The target is large ribosomal subunit protein uL30 from Euryarchaeota.

Target sequence: MYAVIRMRGPVNVRGSIEDTLKMLRLHKINHCVILGDNPHNTGMIQKVKDYVAYGTIDTDTLSQMLKNRGMLEGGARLTDSYITDNTGFGSIDAFAEAVSEGNATLKDVPKLKPVLRLHPPRKGHAGMKRTTQQGGVLGNHGDDIKVLLNKMR

Starting minibinder sequence: MSYEEILEEFRRELERLLREFEREYRRAPLFEREDVAERFLEKYARIVRRFRKMLPPDDEELLKTLENIAYEILRRMRKHIREEQALAQ

The two are predicted to dock like this:
Amino acid sequence: MYAVIRMRGPVNVRGSIEDTLKMLRLHKINHCVILGDNPHNTGMIQKVKDYVAYGTIDTDTLSQMLKNRGMLEGGARLTDSYITDNTGFGSIDAFAEAVSEGNATLKDVPKLKPVLRLHPPRKGHAGMKRTTQQGGVLGNHGDDIKVLLNKMR
Amino acid sequence: MSYEEILEEFRRELERLLREFEREYRRAPLFEREDVAERFLEKYARIVRRFRKMLPPDDEELLKTLENIAYEILRRMRKHIREEQALAQ
């Protein structure tokens, strides 16, 4: 399961790359989406790898992201009681586990926004136009994406 | 009606919904399949909410049983989607 965060704005972005970012629903810097691990999603991530930070997340990280940044249409925050009232799950934690197992998606919660709007990274971050191999923030963080996500909670 | 009978009826309603979904999803054109899944989830949520209200709100074992039944149905729905997507490739 991937978290993908848009790190670069739209200035001087090739049309095909901007089209792929739009298909991922990544319209603005610091927006984050949760994607299943499949070839279609992996292909889209590779197309935009120079504009995003991405990596693999576990259940606990997803649960924390949903608790901190889960938003409903109309501006209300996602809560455990909303999950209980509108799905077959007993909590946000139970829902996050099902998503991590590949047995649910964020669309299974009615009116849940598919994009998480994150805070800009606290204490800054390394070069926004450089890859992780170059000491920057772009590209594949692997399991370390949770460190960036924690700065952006 | 006993709580066991309520949970049995809950299972039967969700099983019927799932079978209907499987037929509709297979028959639907690819561009309509997401709409079919969304309609399933709307009906699924209404059924779960209705039956959850029929159970004591403080009985954790009954509520967990309801949640386990609901999750099993959702897993089967997702399995069907994965299988149909594989066949479409």

Every structure and binding outcome here comes from computation, and none from measurement.

Trial 1. Arg78, on the binder's third helix, hydrogen-bonds to target Thr105 and forms a salt bridge with target Asp108. Should Arg78Glu be considered a downgrade from the starting design?

Prediction: Yes, a downgrade. The variant cannot be placed reliably on the target, so its contacts are unknown. A likely reason is that glutamate turns an attraction to Asp108 into a repulsion. The starting design remains the current lead.

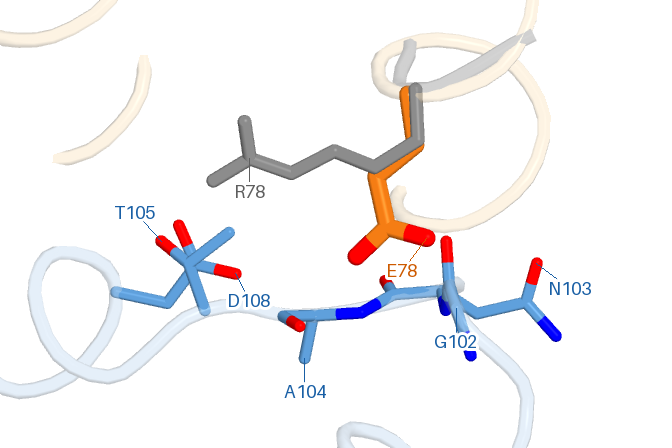
Arg78Glu laid onto the earlier design's pose, with the old side chain grey, the new one orange, and target Gly102 to Thr105 and Asp108 blue. Only one of the repeated predictions is pictured each time, with dashes for its possible hydrogen bonds; the text counts only contacts that most of the models share.

Trial 2. Glu38, on the binder's second helix, has no lasting contact with the target. Does Glu38Asp leave predicted binding increased, decreased or unchanged?

Prediction: Increased. Asp38 forms a salt bridge with target Lys107. Elsewhere, binder Ala45 meets target Thr87, binder Arg49 meets target Asn86, and binder Arg52 hydrogen-bonds to the backbone of target Phe89, while binder Arg78 loses its bond to Thr105. Aspartate keeps the charge on a side chain one carbon shorter, which may present it to the lysine with less flexibility. Glu38Asp is carried forward.

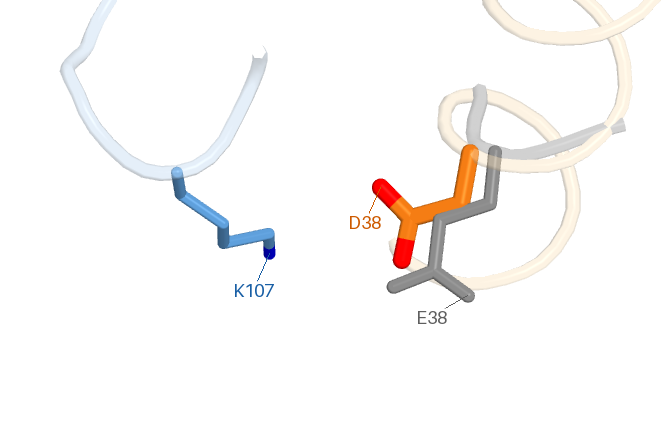
Glu38Asp beside target Lys107, with the old binder laid onto the new pose.

Trial 3. In the current lead, binder Arg78 rests against target Asn103, hydrogen-bonds to its backbone and pairs with target Asp108. Does Arg78Tyr favour binding or disfavour it?

Prediction: Favours it, by a wide margin. Tyr78 lies across target Asn103, Ala104, Thr105 and Asp108, and hydrogen-bonds to Asp108. The ring probably covers this loop better than arginine does, while the hydroxyl still offers the aspartate a polar partner. Binder Arg52 gains a hydrogen bond to the backbone of target Thr87, and binder Arg82 gains one to Asn103. Binder Ala45, Val48 and Arg49 lose contacts with target Thr87, Gly88 and Asp85, respectively. Arg78Tyr is carried forward.

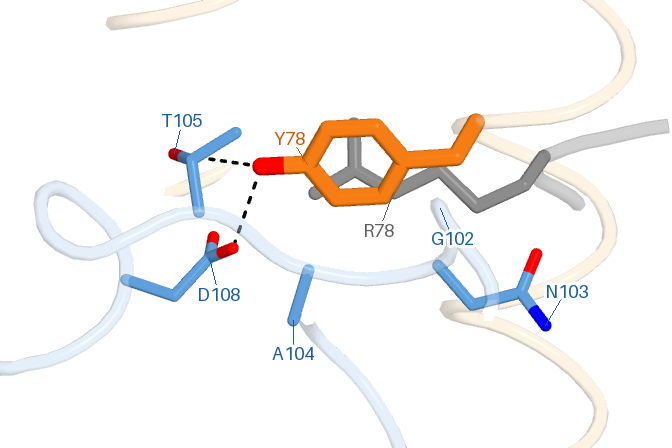
Arg78Tyr with target Gly102 to Thr105 and Asp108.

Trial 4. Arg82, on the binder's third helix, hydrogen-bonds to target Asn103 and to the backbone of target Gly102. Is Arg82Leu a downgrade from the current lead?

Prediction: Yes, a large one. No dependable bound arrangement emerges. A leucine side chain cannot donate hydrogen bonds, so the substitution plausibly removes an anchor on the target loop and leaves a greasy group facing polar atoms. Arg82 stays.

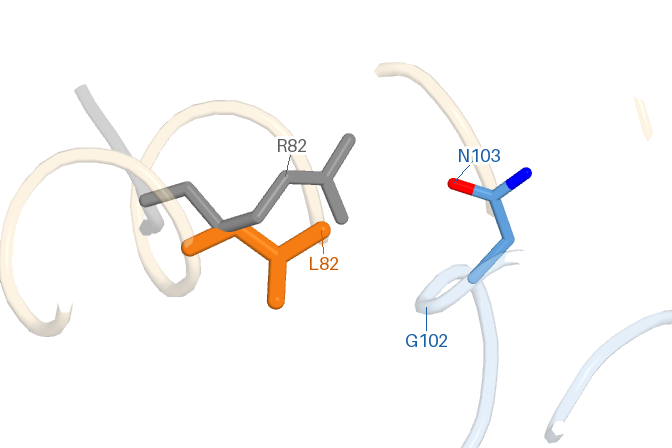
Arg82Leu laid onto the earlier design's pose, with target Gly102 and Asn103.

Trial 5. Binder Asp38 forms a salt bridge with target Lys107. With Tyr78 in place, how should the effect of Asp38Glu on binding be classified: increased, decreased or unchanged?

Prediction: Greatly decreased. Yet Glu38 also forms a salt bridge with Lys107, so the contacts do not explain the drop. The direction agrees with trial 2, and the result shows that the same ion pair can appear in designs that rank far apart. Asp38 stays.

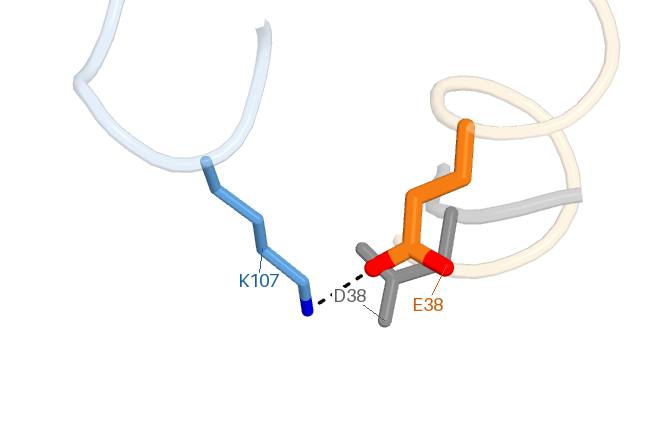
Asp38Glu with target Lys107.

Trial 6. Arg49, on the binder's second helix, only grazes target Asp85 and Asn86. Does Arg49Phe favour binding or disfavour it?

Prediction: Strongly disfavours it. The variant's position on the target is too uncertain to assign contacts. A purely hydrophobic ring may be a poor neighbour for an aspartate and an asparagine, which prefer water or other hydrogen-bonding partners. Light contact does not guarantee that a position is free to change. Arg49 stays.

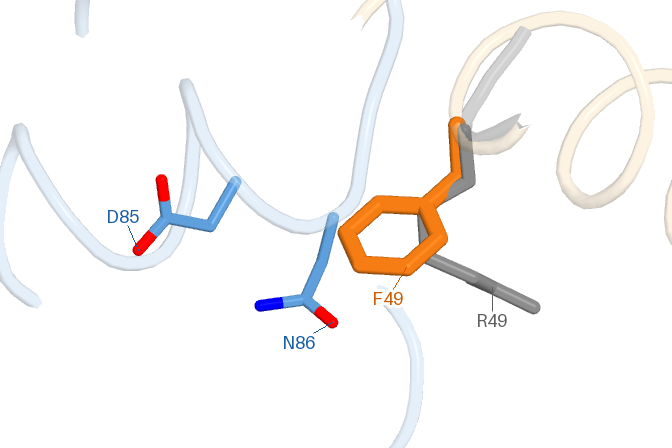
Arg49Phe laid onto the earlier design's pose, with target Asp85 and Asn86.

Trial 7. Leu41, on the binder's second helix, makes only glancing contact with target Asp108. Should Leu41Arg count as a downgrade from the current lead?

Prediction: No, a large upgrade. Arg41 lies against target Lys107 and Asp108 and forms a salt bridge with the latter. That pairing appears to outweigh the nearby positive charge of Lys107, perhaps because binder Glu34 and Asp38 offset it. Binder Glu67 also gains contact with target Gly88, and binder Leu74 with Asp108, while binder Arg82 loses its hydrogen bond to target Asn103. Leu41Arg is carried forward.

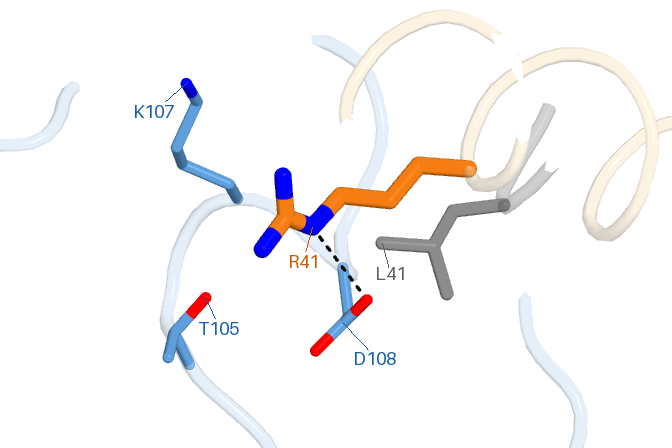
Leu41Arg with target Thr105, Lys107 and Asp108.

Trial 8. Tyr71, on the binder's third helix, sits against target Phe89, Ala98 and Asn103 and hydrogen-bonds to target Glu101 and Asn103. After Tyr71Phe, is predicted binding increased, decreased or unchanged?

Prediction: Essentially unchanged. Phe71 keeps the packing but loses the hydrogen bonds. The hydroxyl seems to add little, possibly because its bonds to the target merely replace bonds to water. The current lead keeps Tyr71.

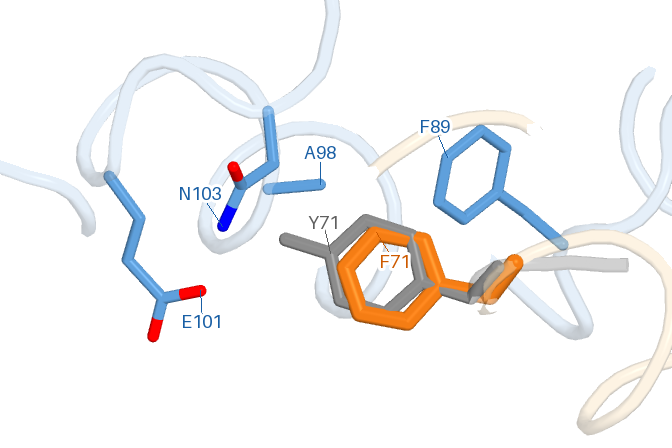
Tyr71Phe with target Phe89, Ala98, Glu101 and Asn103.

Trial 9. In the current lead, binder Arg49 hydrogen-bonds to target Asn86. Does Arg49Tyr favour binding or disfavour it?

Prediction: Neither, it seems. Tyr49 just brushes target Asp85 and Asn86, without the hydrogen bond. Its hydroxyl may suit this polar patch better than the bare ring of phenylalanine. However, the binder has also acquired Arg41 since trial 6 and may simply be more tolerant, so the hydroxyl's role is not isolated. Arg49 stays.

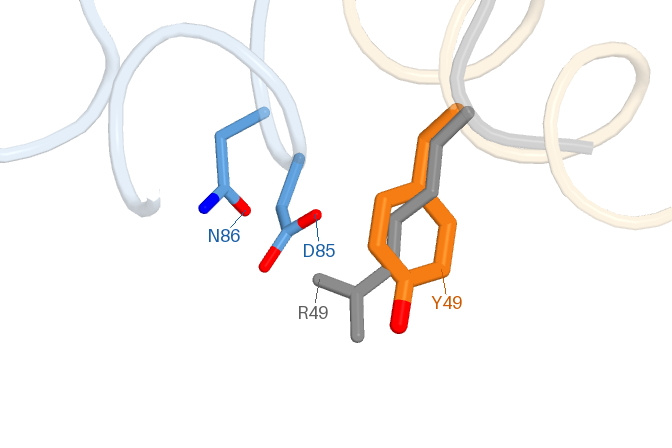
Arg49Tyr with target Asp85 and Asn86.

Trial 10. Ala45, on the binder's second helix, lightly touches target Asn86 and Pro110. Is Ala45Gly a step down from the current lead?

Prediction: No, essentially a lateral move. Gly45 makes no persistent contact, and binder Glu67 loses touch with target Gly88. The alanine methyl group probably contributes little, and glycine's usual tendency to loosen a helix brings no clear penalty here. Ala45 stays.

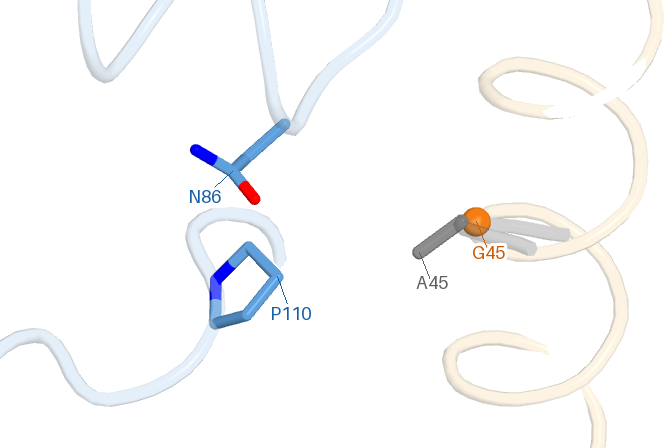
Ala45Gly with target Asn86 and Pro110.

Trial 11. Binder Tyr71 contacts target Phe89, Ala98 and Asn103, with hydrogen bonds to Glu101 and Asn103. Does Tyr71Glu increase binding, decrease it or leave it unchanged?

Prediction: About unchanged. Glu71 retains only the contact with Phe89. Together with trial 8, this suggests that neither the hydroxyl nor the ring is essential, perhaps because the rest of the interface holds the binder in place. The substitution is not kept.

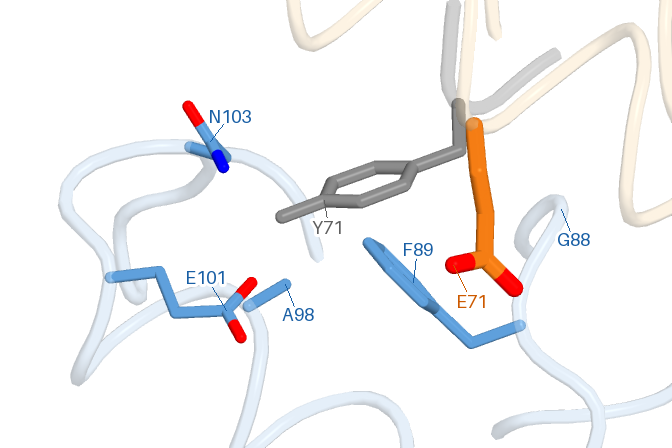
Tyr71Glu with target Gly88, Phe89, Ala98, Glu101 and Asn103.

Trial 12. Glu34, on the binder's second helix, forms a salt bridge with target Lys107. Does Glu34Leu work for binding or against it?

Prediction: Apparently neither. Leu34 has no consistent partner on the target. Binder Asp38 is still available to pair with Lys107, which may make the lost salt bridge dispensable. Glu34 stays.

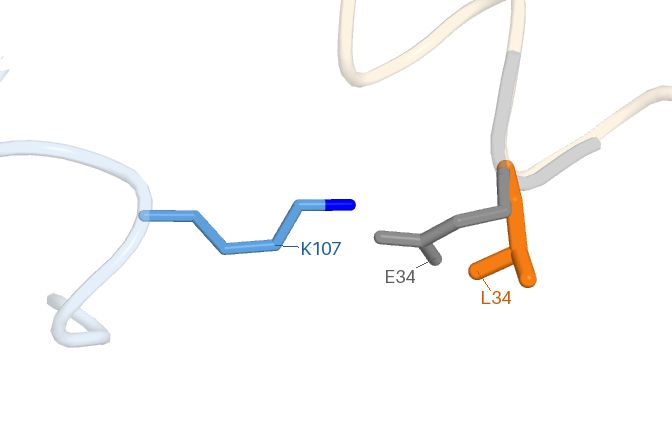
Glu34Leu with target Lys107.

Trial 13. Leu74, on the binder's third helix, nestles against target Phe89 and Asp108. Should Leu74Met be considered a downgrade from the current lead?

Prediction: No, the two are roughly level. Met74 keeps those neighbours and also reaches target Ala104. Either hydrophobic side chain seems to fill the space, and the added contact may be offset by the cost of ordering a more flexible methionine. Leu74 stays.

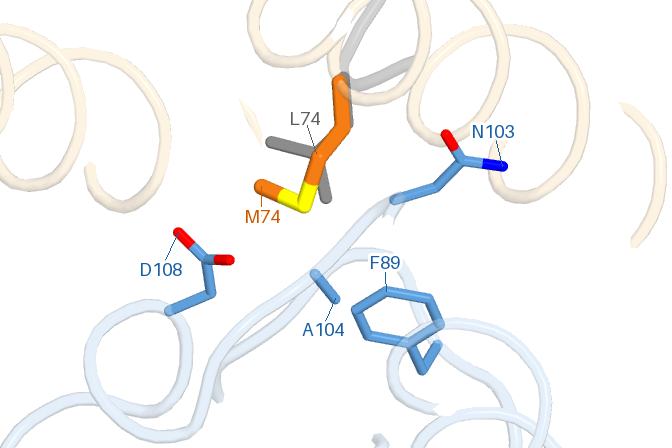
Leu74Met with target Phe89, Asn103, Ala104 and Asp108.

Trial 14. Glu8, on the binder's first helix, makes no regular contact with the target. With Glu8Arg, is predicted binding increased, decreased or unchanged?

Prediction: Effectively unchanged. Arg8 does not engage the target either, so the charge reversal is probably too far from the interface to matter. Glu8 stays.

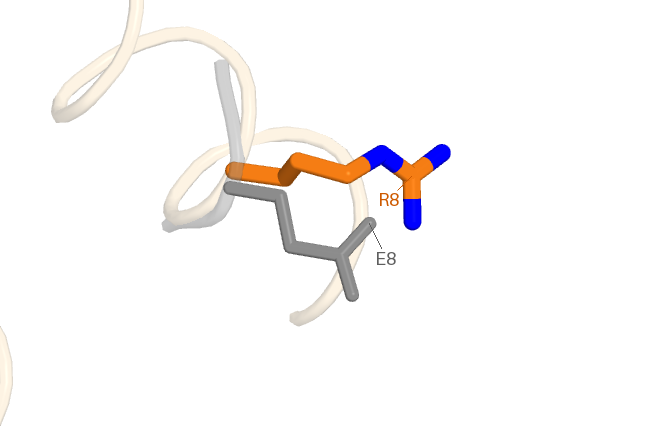
Glu8Arg, with no target residue near enough to be drawn.

Trial 15. Binder Asp38 still pairs with target Lys107, now with binder Arg41 about one helical turn away. In this setting, does Asp38Glu favour binding or disfavour it?

Prediction: Neither, it seems. Glu38 has no stable contact with the target, and Arg41 no longer holds its charge close to Lys107. Losing an attraction and a repulsion together may roughly balance out, or Arg41 may make the interface less dependent on position 38. The same substitution is very costly in trial 5, so its effect appears to depend on the surrounding sequence. Asp38 stays.

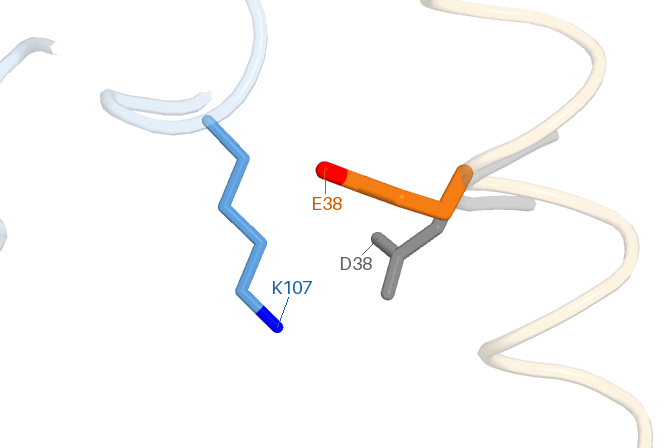
Asp38Glu with target Lys107.

The best design overall is the one from trial 7, carrying Glu38Asp, Leu41Arg and Arg78Tyr. It ranks far above the start in predicted binding, and its interface is modelled with confidence.

Final sequence: MSYEEILEEFRRELERLLREFEREYRRAPLFEREDVADRFREKYARIVRRFRKMLPPDDEELLKTLENIAYEILRRMYKHIREEQALAQ

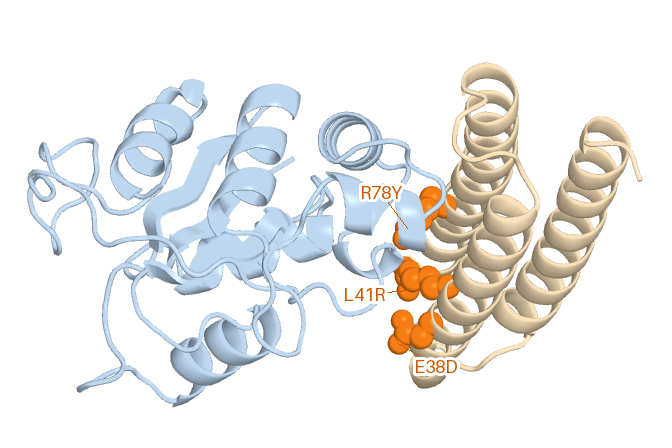
The whole final complex, with the target pale blue, the binder pale orange and the side chains that differ from the start shown as orange spheres.

Against this target, the predictions favour a binder whose second and third helices engage the loop from Gly102 to Thr105 and the neighbouring Lys107 and Asp108. The largest gains come at binder positions 78 and 41: a tyrosine that covers the loop and, in the final design, hydrogen-bonds to target Thr105 and Asp108, and an arginine that pairs with Asp108. Arginine is favoured at binder position 82, where it bonds to the backbone of target Gly102. Aspartate is the safer acid at binder position 38, opposite Lys107, although glutamate does about as well once Arg41 is present. Binder Arg52 bonds to the backbone of target Thr84 and Thr87, but no trial tests its importance.

The predictions argue against glutamate at binder position 78, leucine at 82 and phenylalanine at 49, which suggests avoiding like charge opposite Asp108 and purely hydrophobic side chains at those polar sites. In the best design, binder positions 8, 34, 45, 71 and 74 accept the individual substitutions tried, and position 49 accepts tyrosine, with no clear change in predicted binding.